Engineer: The site on this bacterial glucose 1-dehydrogenase 1 mixes oily side chains, polar ones and loop backbone. How does an antibody Fv satisfy them all?
The target is: MKRLEGKTAIVTGAAQGLGEAIAIRLAKEGCAGVTLADLQTEKAQAVAQGIEAESPWCKTLVVKCDVTSEADVIEMVQRHLQAFGKLDIMVANAGILIAHDITEFPADQWKRW
The starting Fv is: VH: QVQLVQSGAEVKKPGASVKVSCKASGYTFTDHPMHWVRQAPGQGLEWIGKIIPLKGDTHFNQKFEDRATLTVDRSTSTVYMELSSLRSEDTAVYYCAKQHLKALDYWGQGTTVTVSS VL: DIQMTQSPSSLSASVGDRVTITCRTSGNDKWGIAWYQQKPGKAPKLLIYNADKLADAVPSRFSGSGSGTDYTLTISSLQPEDFATYYCQHGDGYTFTFGGGTKVEIK

Folding the sequences together gives this model.
Amino acid sequence: MKRLEGKTAIVTGAAQGLGEAIAIRLAKEGCAGVTLADLQTEKAQAVAQGIEAESPWCKTLVVKCDVTSEADVIEMVQRHLQAFGKLDIMVANAGILIAHDITEFPADQWKRW
Amino acid sequence: QVQLVQSGAEVKKPGASVKVSCKASGYTFTDHPMHWVRQAPGQGLEWIGKIIPLKGDTHFNQKFEDRATLTVDRSTSTVYMELSSLRSEDTAVYYCAKQHLKALDYWGQGTTVTVSS
Amino acid sequence: DIQMTQSPSSLSASVGDRVTITCRTSGNDKWGIAWYQQKPGKAPKLLIYNADKLADAVPSRFSGSGSGTDYTLTISSLQPEDFATYYCQHGDGYTFTFGGGTKVEIK
Repeated sequence: MKRLEGKTAIVTGAAQGLGEAIAIRLAKEGCAGVTLADLQTEKAQAVAQGIEAESPWCKTLVVKCDVTSEADVIEMVQRHLQAFGKLDIMVANAGILIAHDITEFPADQWKRW
Repeated sequence: QVQLVQSGAEVKKPGASVKVSCKASGYTFTDHPMHWVRQAPGQGLEWIGKIIPLKGDTHFNQKFEDRATLTVDRSTSTVYMELSSLRSEDTAVYYCAKQHLKALDYWGQGTTVTVSS
Repeated sequence: DIQMTQSPSSLSASVGDRVTITCRTSGNDKWGIAWYQQKPGKAPKLLIYNADKLADAVPSRFSGSGSGTDYTLTISSLQPEDFATYYCQHGDGYTFTFGGGTKVEIK
């Protein structure tokens, strides 16, 4: 019984730091799919491999994305939908954007924006 | 509250085309791919293809790739399936269905397409 | 292309029986395995997704299991309303494939 069971998420800036920590936590909380979006795709791939090892219910996708490019962001979401079949949660570089169905995620990470 | 409402039954002659609509409500239209599945009388389910409404990218069952077209009108949350060069074996009920993860959780009511001389 | 072999193609059983339907796939993404129930004249209804997760409002007598290439839908105690055709399905993010169906008839 996991809080985010069956949810899917995109995390930008996921190659290191807060984004990495958030992606790991979302997977541990039960996400079925997590897209790790970053310009540093080799580092993001290492994070993705660690997530799949520790959270085997969660599939990952690494996307190279410049978050200042509208075209890159649209392509990022398109690829996420292709891989996982829905989008529930979008976490922006500066924090967490929690989509509808999630009420227990720590709000302090959200407020850093 | 998710609803997929399809256009009404169609009767067509061989060689014609048919265009079936599927209007979605009750969820964020661009957050989920939309699929089309058909079922000939007395037969099983046959996947036709899908469209991802955000950019409109499509993927098809190879059998239909040359004859099927999927399009979307994002302003009305509507997907269209067009099948050309109709044959009698295209007589079937055509369903739209919403993707959820790697499954199809909500289905339209079905549209009967009859192809007869 | 993923191939799905579903068996049996039909079966007859009595109310209260345990019913097992199997699906063999040439692919192997467990997360892409789903099961559907279809009653005559109606659209299919999702029963199971991710191979073993029960869909909303589906009775607990339905369960899914399996891994690798072999997957099973089980009805633990068949009810009169379970008369239907059942389909397995595999999706891999690009294409979907349905099994041939299993018609369940209640004696």

Analyst: It has to cover nonpolar surface without leaving buried polar groups unpaired. Every structure and outcome here is computed, not measured. H: and L: mark the binder's heavy and light chains, each numbered sequentially; unprefixed residues are the target's. Initially, CDR-H2 lies along the helix bearing Gln78, Leu81 and Gln82, while CDR-H1 and CDR-H3 meet the following loop, Gly85 to Leu87.

Engineer: Does the variant with H:I52H and H:L101I gain or lose predicted affinity?

Analyst: It loses a great deal. H:Ile52 in CDR-H2 rests against Gln78, Leu81 and Gln82, and H:Leu101 in CDR-H3 against Lys86. The variant has no reliable placement, so its contacts can't say whether the polar ring or the shifted branch matters. The start remains the working design.

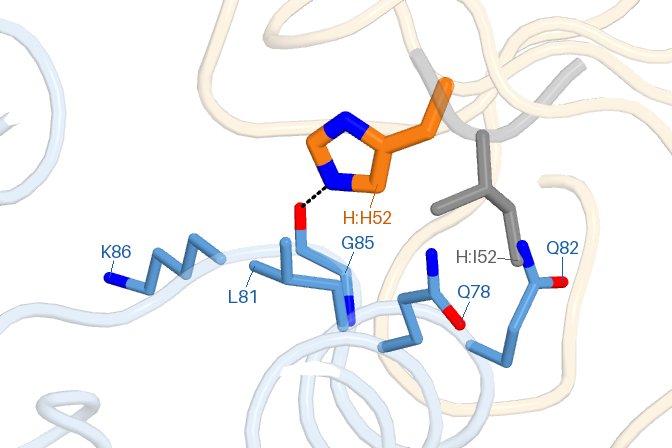
H:I52H near Gln78, Leu81 and Gln82, with the old side chain gray, the new one orange and target residues blue. Only one of the repeated predictions is pictured each time, with dashes for its possible hydrogen bonds; the text counts only contacts that most of the models share.

Engineer: Would H:L101F bind better or worse than the working design?

Analyst: About the same, by prediction. The ring keeps Lys86 and reaches Thr8 and Ala32, while L:Trp31 picks up Phe84. There seems to be room for it, but the extra contact brings no clear benefit, so leucine stays.

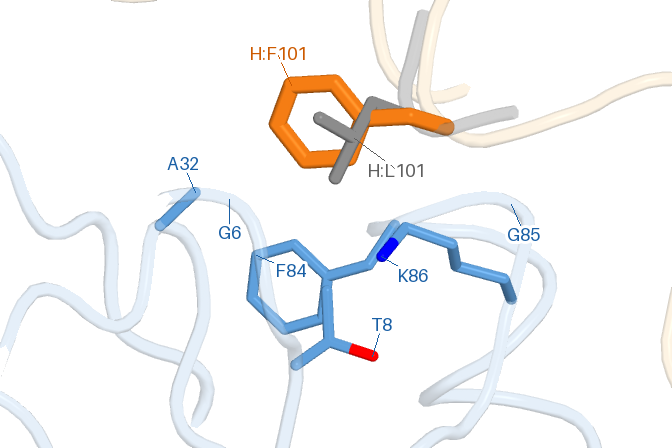
H:L101F near Thr8, Ala32 and Lys86.

Engineer: Tell me if H:D31F with H:L104M compromises binding.

Analyst: No, predicted binding strengthens greatly. H:Asp31 in CDR-H1 offers only a backbone hydrogen bond to Leu87. Phenylalanine keeps it and settles against Leu87, Phe105 and Trp110, hydrophobic company that plausibly suits a ring better than a carboxylate. Elsewhere, H:Lys50 gains a hydrogen bond to Gln82. Neither residue at H:104 in CDR-H3 steadily touches the target, though this pair alone can't divide the credit. Both swaps enter the working design.

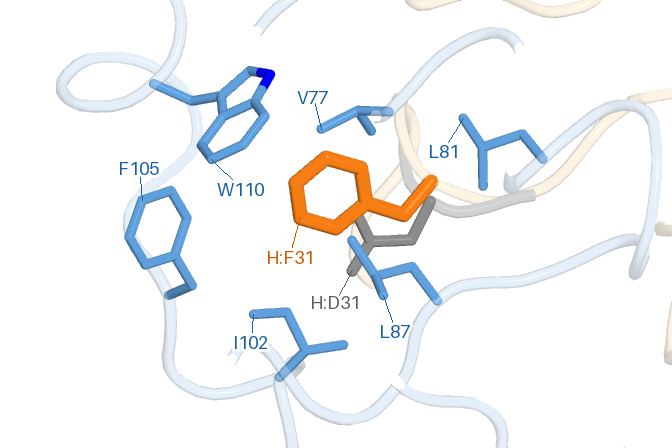
H:D31F near Leu87, Phe105 and Trp110, with the old binder laid onto the new pose.

Engineer: Might H:T28F with H:H32W be expected to bind more poorly?

Analyst: Yes, far more poorly. In CDR-H1, H:Thr28 has no lasting contact and H:His32 leans on Lys86. Two larger rings might crowd this loop, but the variant's position is too uncertain to tell. Neither is kept.

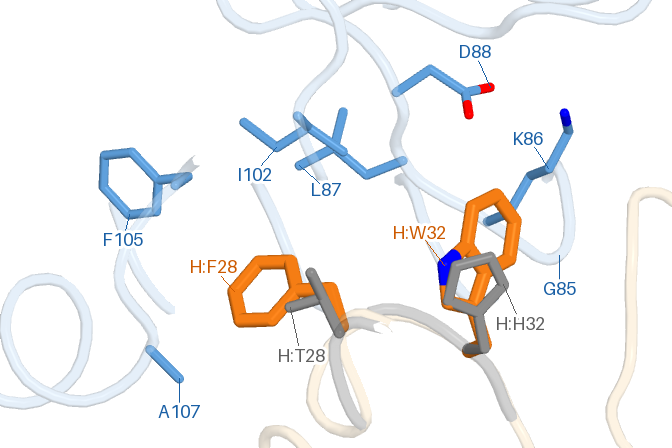
H:T28F and H:H32W near Lys86, Leu87 and Ile102, with the variant laid onto the earlier design's pose.

Engineer: Judge H:Q99T with H:L101N: does binding drop?

Analyst: Yes, it drops steeply in the prediction. In CDR-H3, H:Gln99 covers Gly85, and H:Leu101 touches Ala32 and Lys86. Shortening one and making the other polar could weaken that cover, but no trustworthy complex emerges to check. The working design stands.

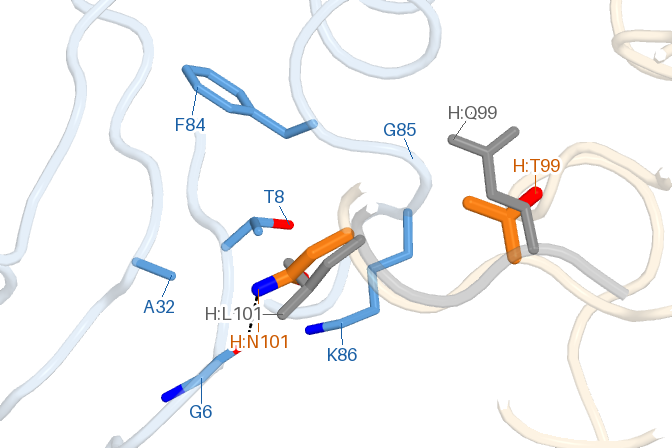
H:L101N and H:Q99T near Ala32, Gly85 and Lys86.

Engineer: What happens to affinity when H:H100S is introduced?

Analyst: Predicted affinity rises. H:His100 in CDR-H3 presses on Lys86, whereas serine only grazes Gly85 and Lys86. Less contact doesn't explain a gain; perhaps a small side chain lets the loop settle more easily. Serine is carried forward.

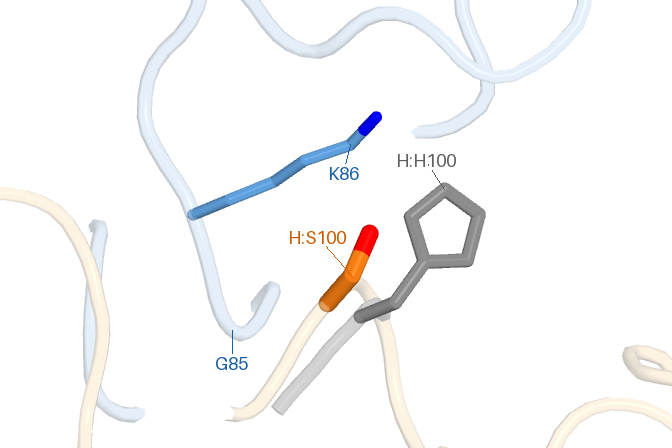
H:H100S near Gly85 and Lys86.

Engineer: Do H:P33R and L:G93A together gain or lose affinity?

Analyst: They lose predicted affinity. H:Pro33 in CDR-H1 sits on Gly85. Arginine adds contact with Leu81 and hydrogen bonds to the backbones of Gln82 and Gly85, while H:Lys102 bonds to the Ala83 backbone. Alanine in CDR-L3 preserves glycine's backbone bond to Gln82. These contacts don't account for the loss, though burying a charge could be costly. Both are left behind.

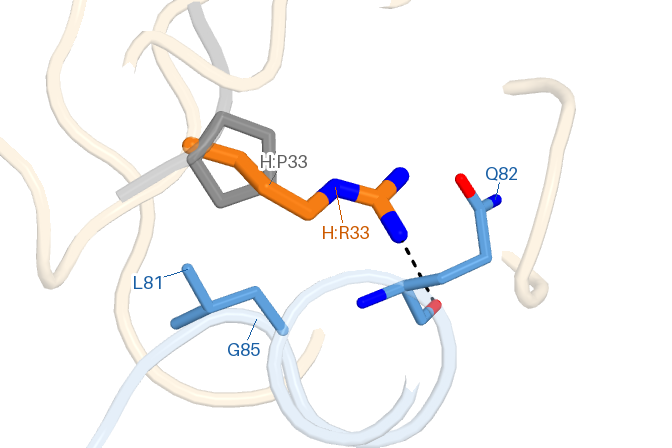
H:P33R near Leu81, Gln82 and Gly85.

Engineer: Would H:H32R with H:I52F bind better or worse?

Analyst: Much worse, the prediction says. A positive charge replaces the histidine beside Lys86, and a broad ring replaces the isoleucine on the helix. Repulsion or crowding is conceivable, but no dependable arrangement shows either. Nothing carries over.

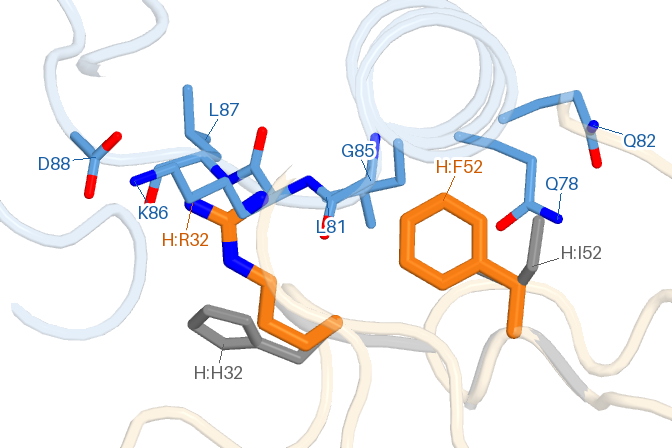
H:H32R and H:I52F near Gln78, Leu81 and Lys86, with the variant laid onto the earlier design's pose.

Engineer: Does L:K53R with L:G93K compromise binding?

Analyst: Yes, severely, as modelled. L:Lys53 in CDR-L2 forms a salt bridge with Glu5, and L:Gly93 bonds to Gln82. Arginine could in principle keep that bridge, but the variant can't be placed with confidence, leaving the cause open. Neither swap stays.

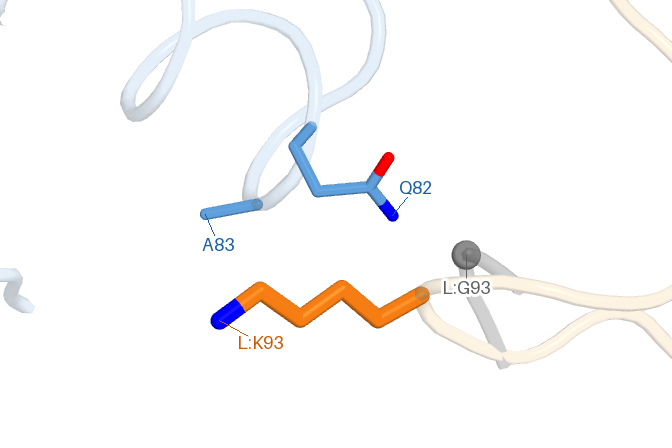
L:G93K near Gln82 and Ala83, with the variant laid onto the earlier design's pose.

Engineer: Might H:T30I with H:P33N be expected to bind more poorly?

Analyst: No, it is expected to bind better. H:30 in CDR-H1 just brushes Leu81 before and after. H:Asn33 keeps proline's contact with Gly85, adds Leu81, and hydrogen-bonds to the backbones of both. Unlike proline it has a backbone NH, and unlike arginine it is compact and neutral, which may suit this spot, although neither swap is isolated. H:Ser100 now meets Lys86 and H:Lys102 bonds to the Ala83 backbone, while H:Leu101 leaves Lys86 and the Glu5 salt bridge disappears. Both swaps join the working design.

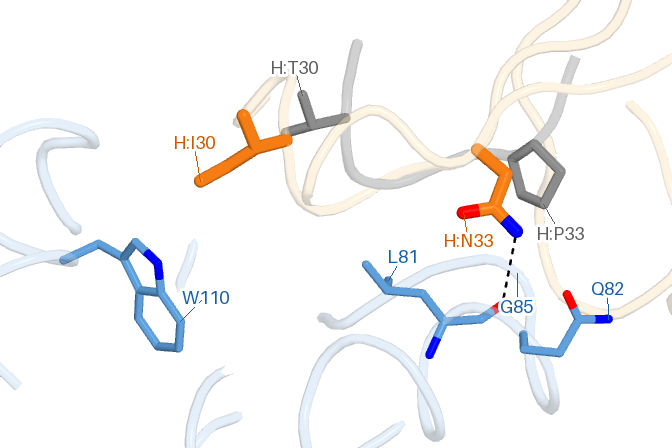
H:P33N and H:T30I near Leu81, Gln82 and Gly85.

Engineer: Judge H:K55R: does binding drop?

Analyst: No, predicted binding holds steady. Like lysine, arginine at this CDR-H2 position lies along Ile74 and Gln78 and forms a salt bridge with Glu75. Either long, positive side chain appears adequate. L:Lys30 gains a hydrogen bond with Lys59 to no clear effect, and H:Lys55 stays.

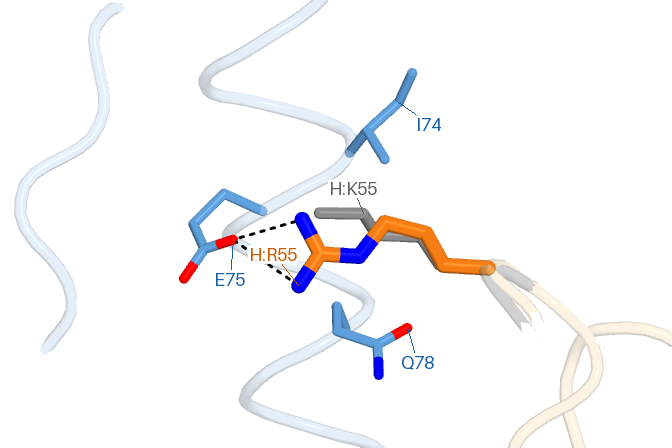
H:K55R near Ile74, Glu75 and Gln78.

Engineer: What happens to affinity with H:I52N and H:K102Y?

Analyst: Computed affinity falls. Asparagine hydrogen-bonds to Gln78 but gives up isoleucine's contact with Gln82, and H:Leu54 comes off Leu81. Tyrosine in CDR-H3 keeps lysine's bond to the Ala83 backbone and also rests on that residue. The new bonds may not repay the lost nonpolar cover, though either swap could be responsible. Both are set aside.

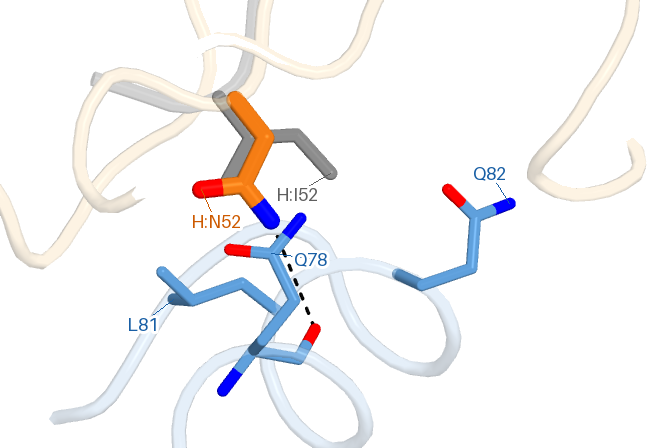
H:I52N near Gln78, Leu81 and Gln82.

Engineer: Does the H:L101E and L:K53L variant gain or lose affinity?

Analyst: It loses heavily in the prediction. Glutamate keeps leucine's contacts with Gly6 and Ala32 and its backbone bond to Phe84, but brings a charge to largely nonpolar surroundings. L:Leu53 lies against Glu5, which lysine now only skims, and cannot balance its charge. Poorly compensated charges are a plausible cause, and the H:Lys50 bond to Gln82 also goes. The working design is unchanged.

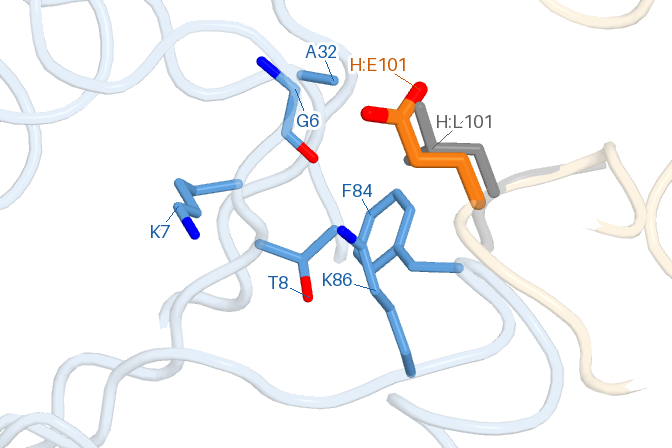
H:L101E near Gly6, Ala32 and Phe84.

Engineer: Would L:G93F with L:Y94R bind better or worse?

Analyst: Neither; predicted binding is similar. Phenylalanine loses glycine's bond to Gln82 and hardly reaches it, arginine gives up tyrosine's contact there, and H:Lys50 lets go too. These Gln82 contacts seem dispensable here, and L:93 evidently can hold a large residue. With no gain, the pair isn't adopted.

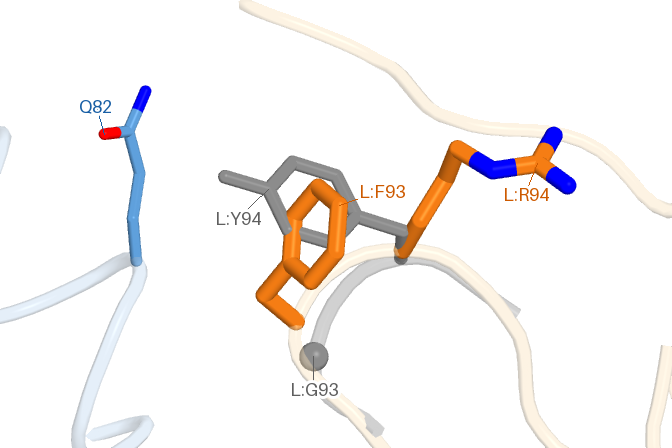
L:G93F and L:Y94R near Gln82.

Engineer: Tell me if H:I52Y with H:S100V compromises binding.

Analyst: Yes, modelled binding weakens. Tyrosine touches the same helix residues as isoleucine. Valine still meets Lys86 but lacks the hydroxyl with which serine now hydrogen-bonds to it. H:Lys50 again loses Gln82, while L:Lys30 gains Lys59. The missing bond to Lys86 or the added bulk could explain it. Neither swap is retained.

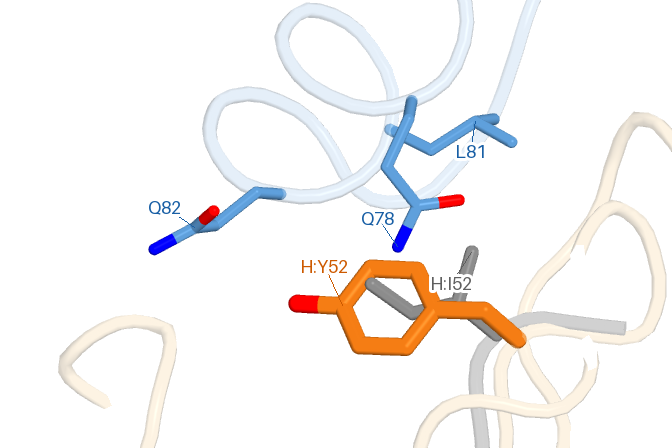
H:I52Y near Gln78, Leu81 and Gln82.

Engineer: Might H:F31P be expected to bind more poorly?

Analyst: Yes, poorer binding is expected. H:Phe31 now nestles among Val77, Leu87, Ile102 and Trp110. Proline preserves the backbone bond to Leu87 but loses all that packing. As a lone swap, it points to the phenyl ring's value, so phenylalanine stays.

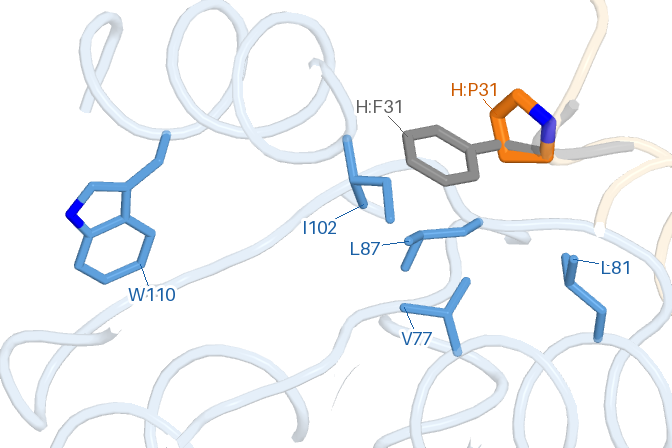
H:F31P near Val77, Leu87, Ile102 and Trp110.

Engineer: Judge H:F31D with H:D57H: does binding drop?

Analyst: Yes, the prediction has it dropping. Aspartate likewise keeps the Leu87 bond and leaves the hydrophobic patch uncovered. Histidine at H:57 in CDR-H2 retains the hydrogen bond to Gln78. That makes the missing ring the likelier cause, and neither swap is kept.

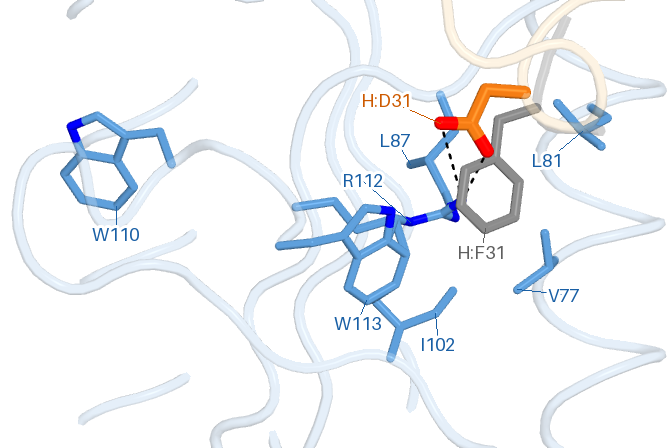
H:F31D near Val77, Leu87, Ile102 and Trp110.

Engineer: Which design comes out best overall?

Analyst: The one carrying H:T30I, H:D31F, H:P33N, H:H100S and H:L104M. It is predicted to bind far better than the start, with a confidently modelled interface.
Its sequence is: VH: QVQLVQSGAEVKKPGASVKVSCKASGYTFIFHNMHWVRQAPGQGLEWIGKIIPLKGDTHFNQKFEDRATLTVDRSTSTVYMELSSLRSEDTAVYYCAKQSLKAMDYWGQGTTVTVSS VL: DIQMTQSPSSLSASVGDRVTITCRTSGNDKWGIAWYQQKPGKAPKLLIYNADKLADAVPSRFSGSGSGTDYTLTISSLQPEDFATYYCQHGDGYTFTFGGGTKVEIK

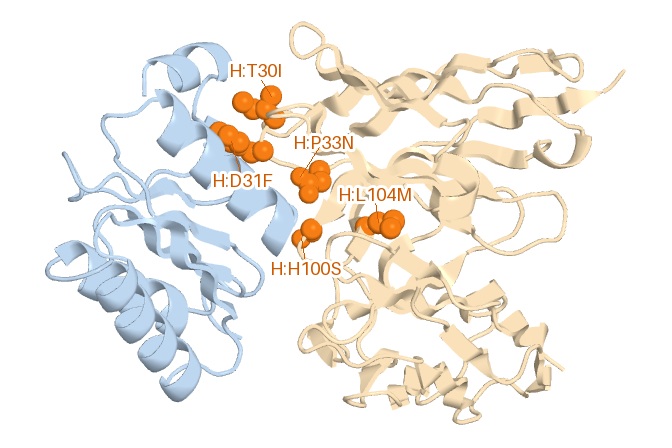
The whole final complex, with the target pale blue, the binder pale orange and side chains that differ from the start as orange spheres.

Engineer: So what does this target want from a binder?

Analyst: The predictions favor an aromatic ring at H:31 against Val77, Leu87, Ile102 and Trp110, and a small polar residue at H:100 beside Lys86. With less certainty, they favor a compact, neutral hydrogen-bonding residue at H:33 for the Leu81 and Gly85 backbone. Along the helix, they support isoleucine at H:52, lysine or arginine at H:55 facing Glu75, and a partner for Gln78 at H:57. Leucine or phenylalanine suits H:101, while the CDR-L3 contacts with Gln82 look negotiable.

They disfavor removing the H:31 ring. Replacing H:Ile52, enlarging H:His32 and making H:101 polar or charged also look risky, though that evidence comes only from paired swaps. Extra contacts alone don't ensure better predicted binding; the side chain's chemistry has to suit its surroundings.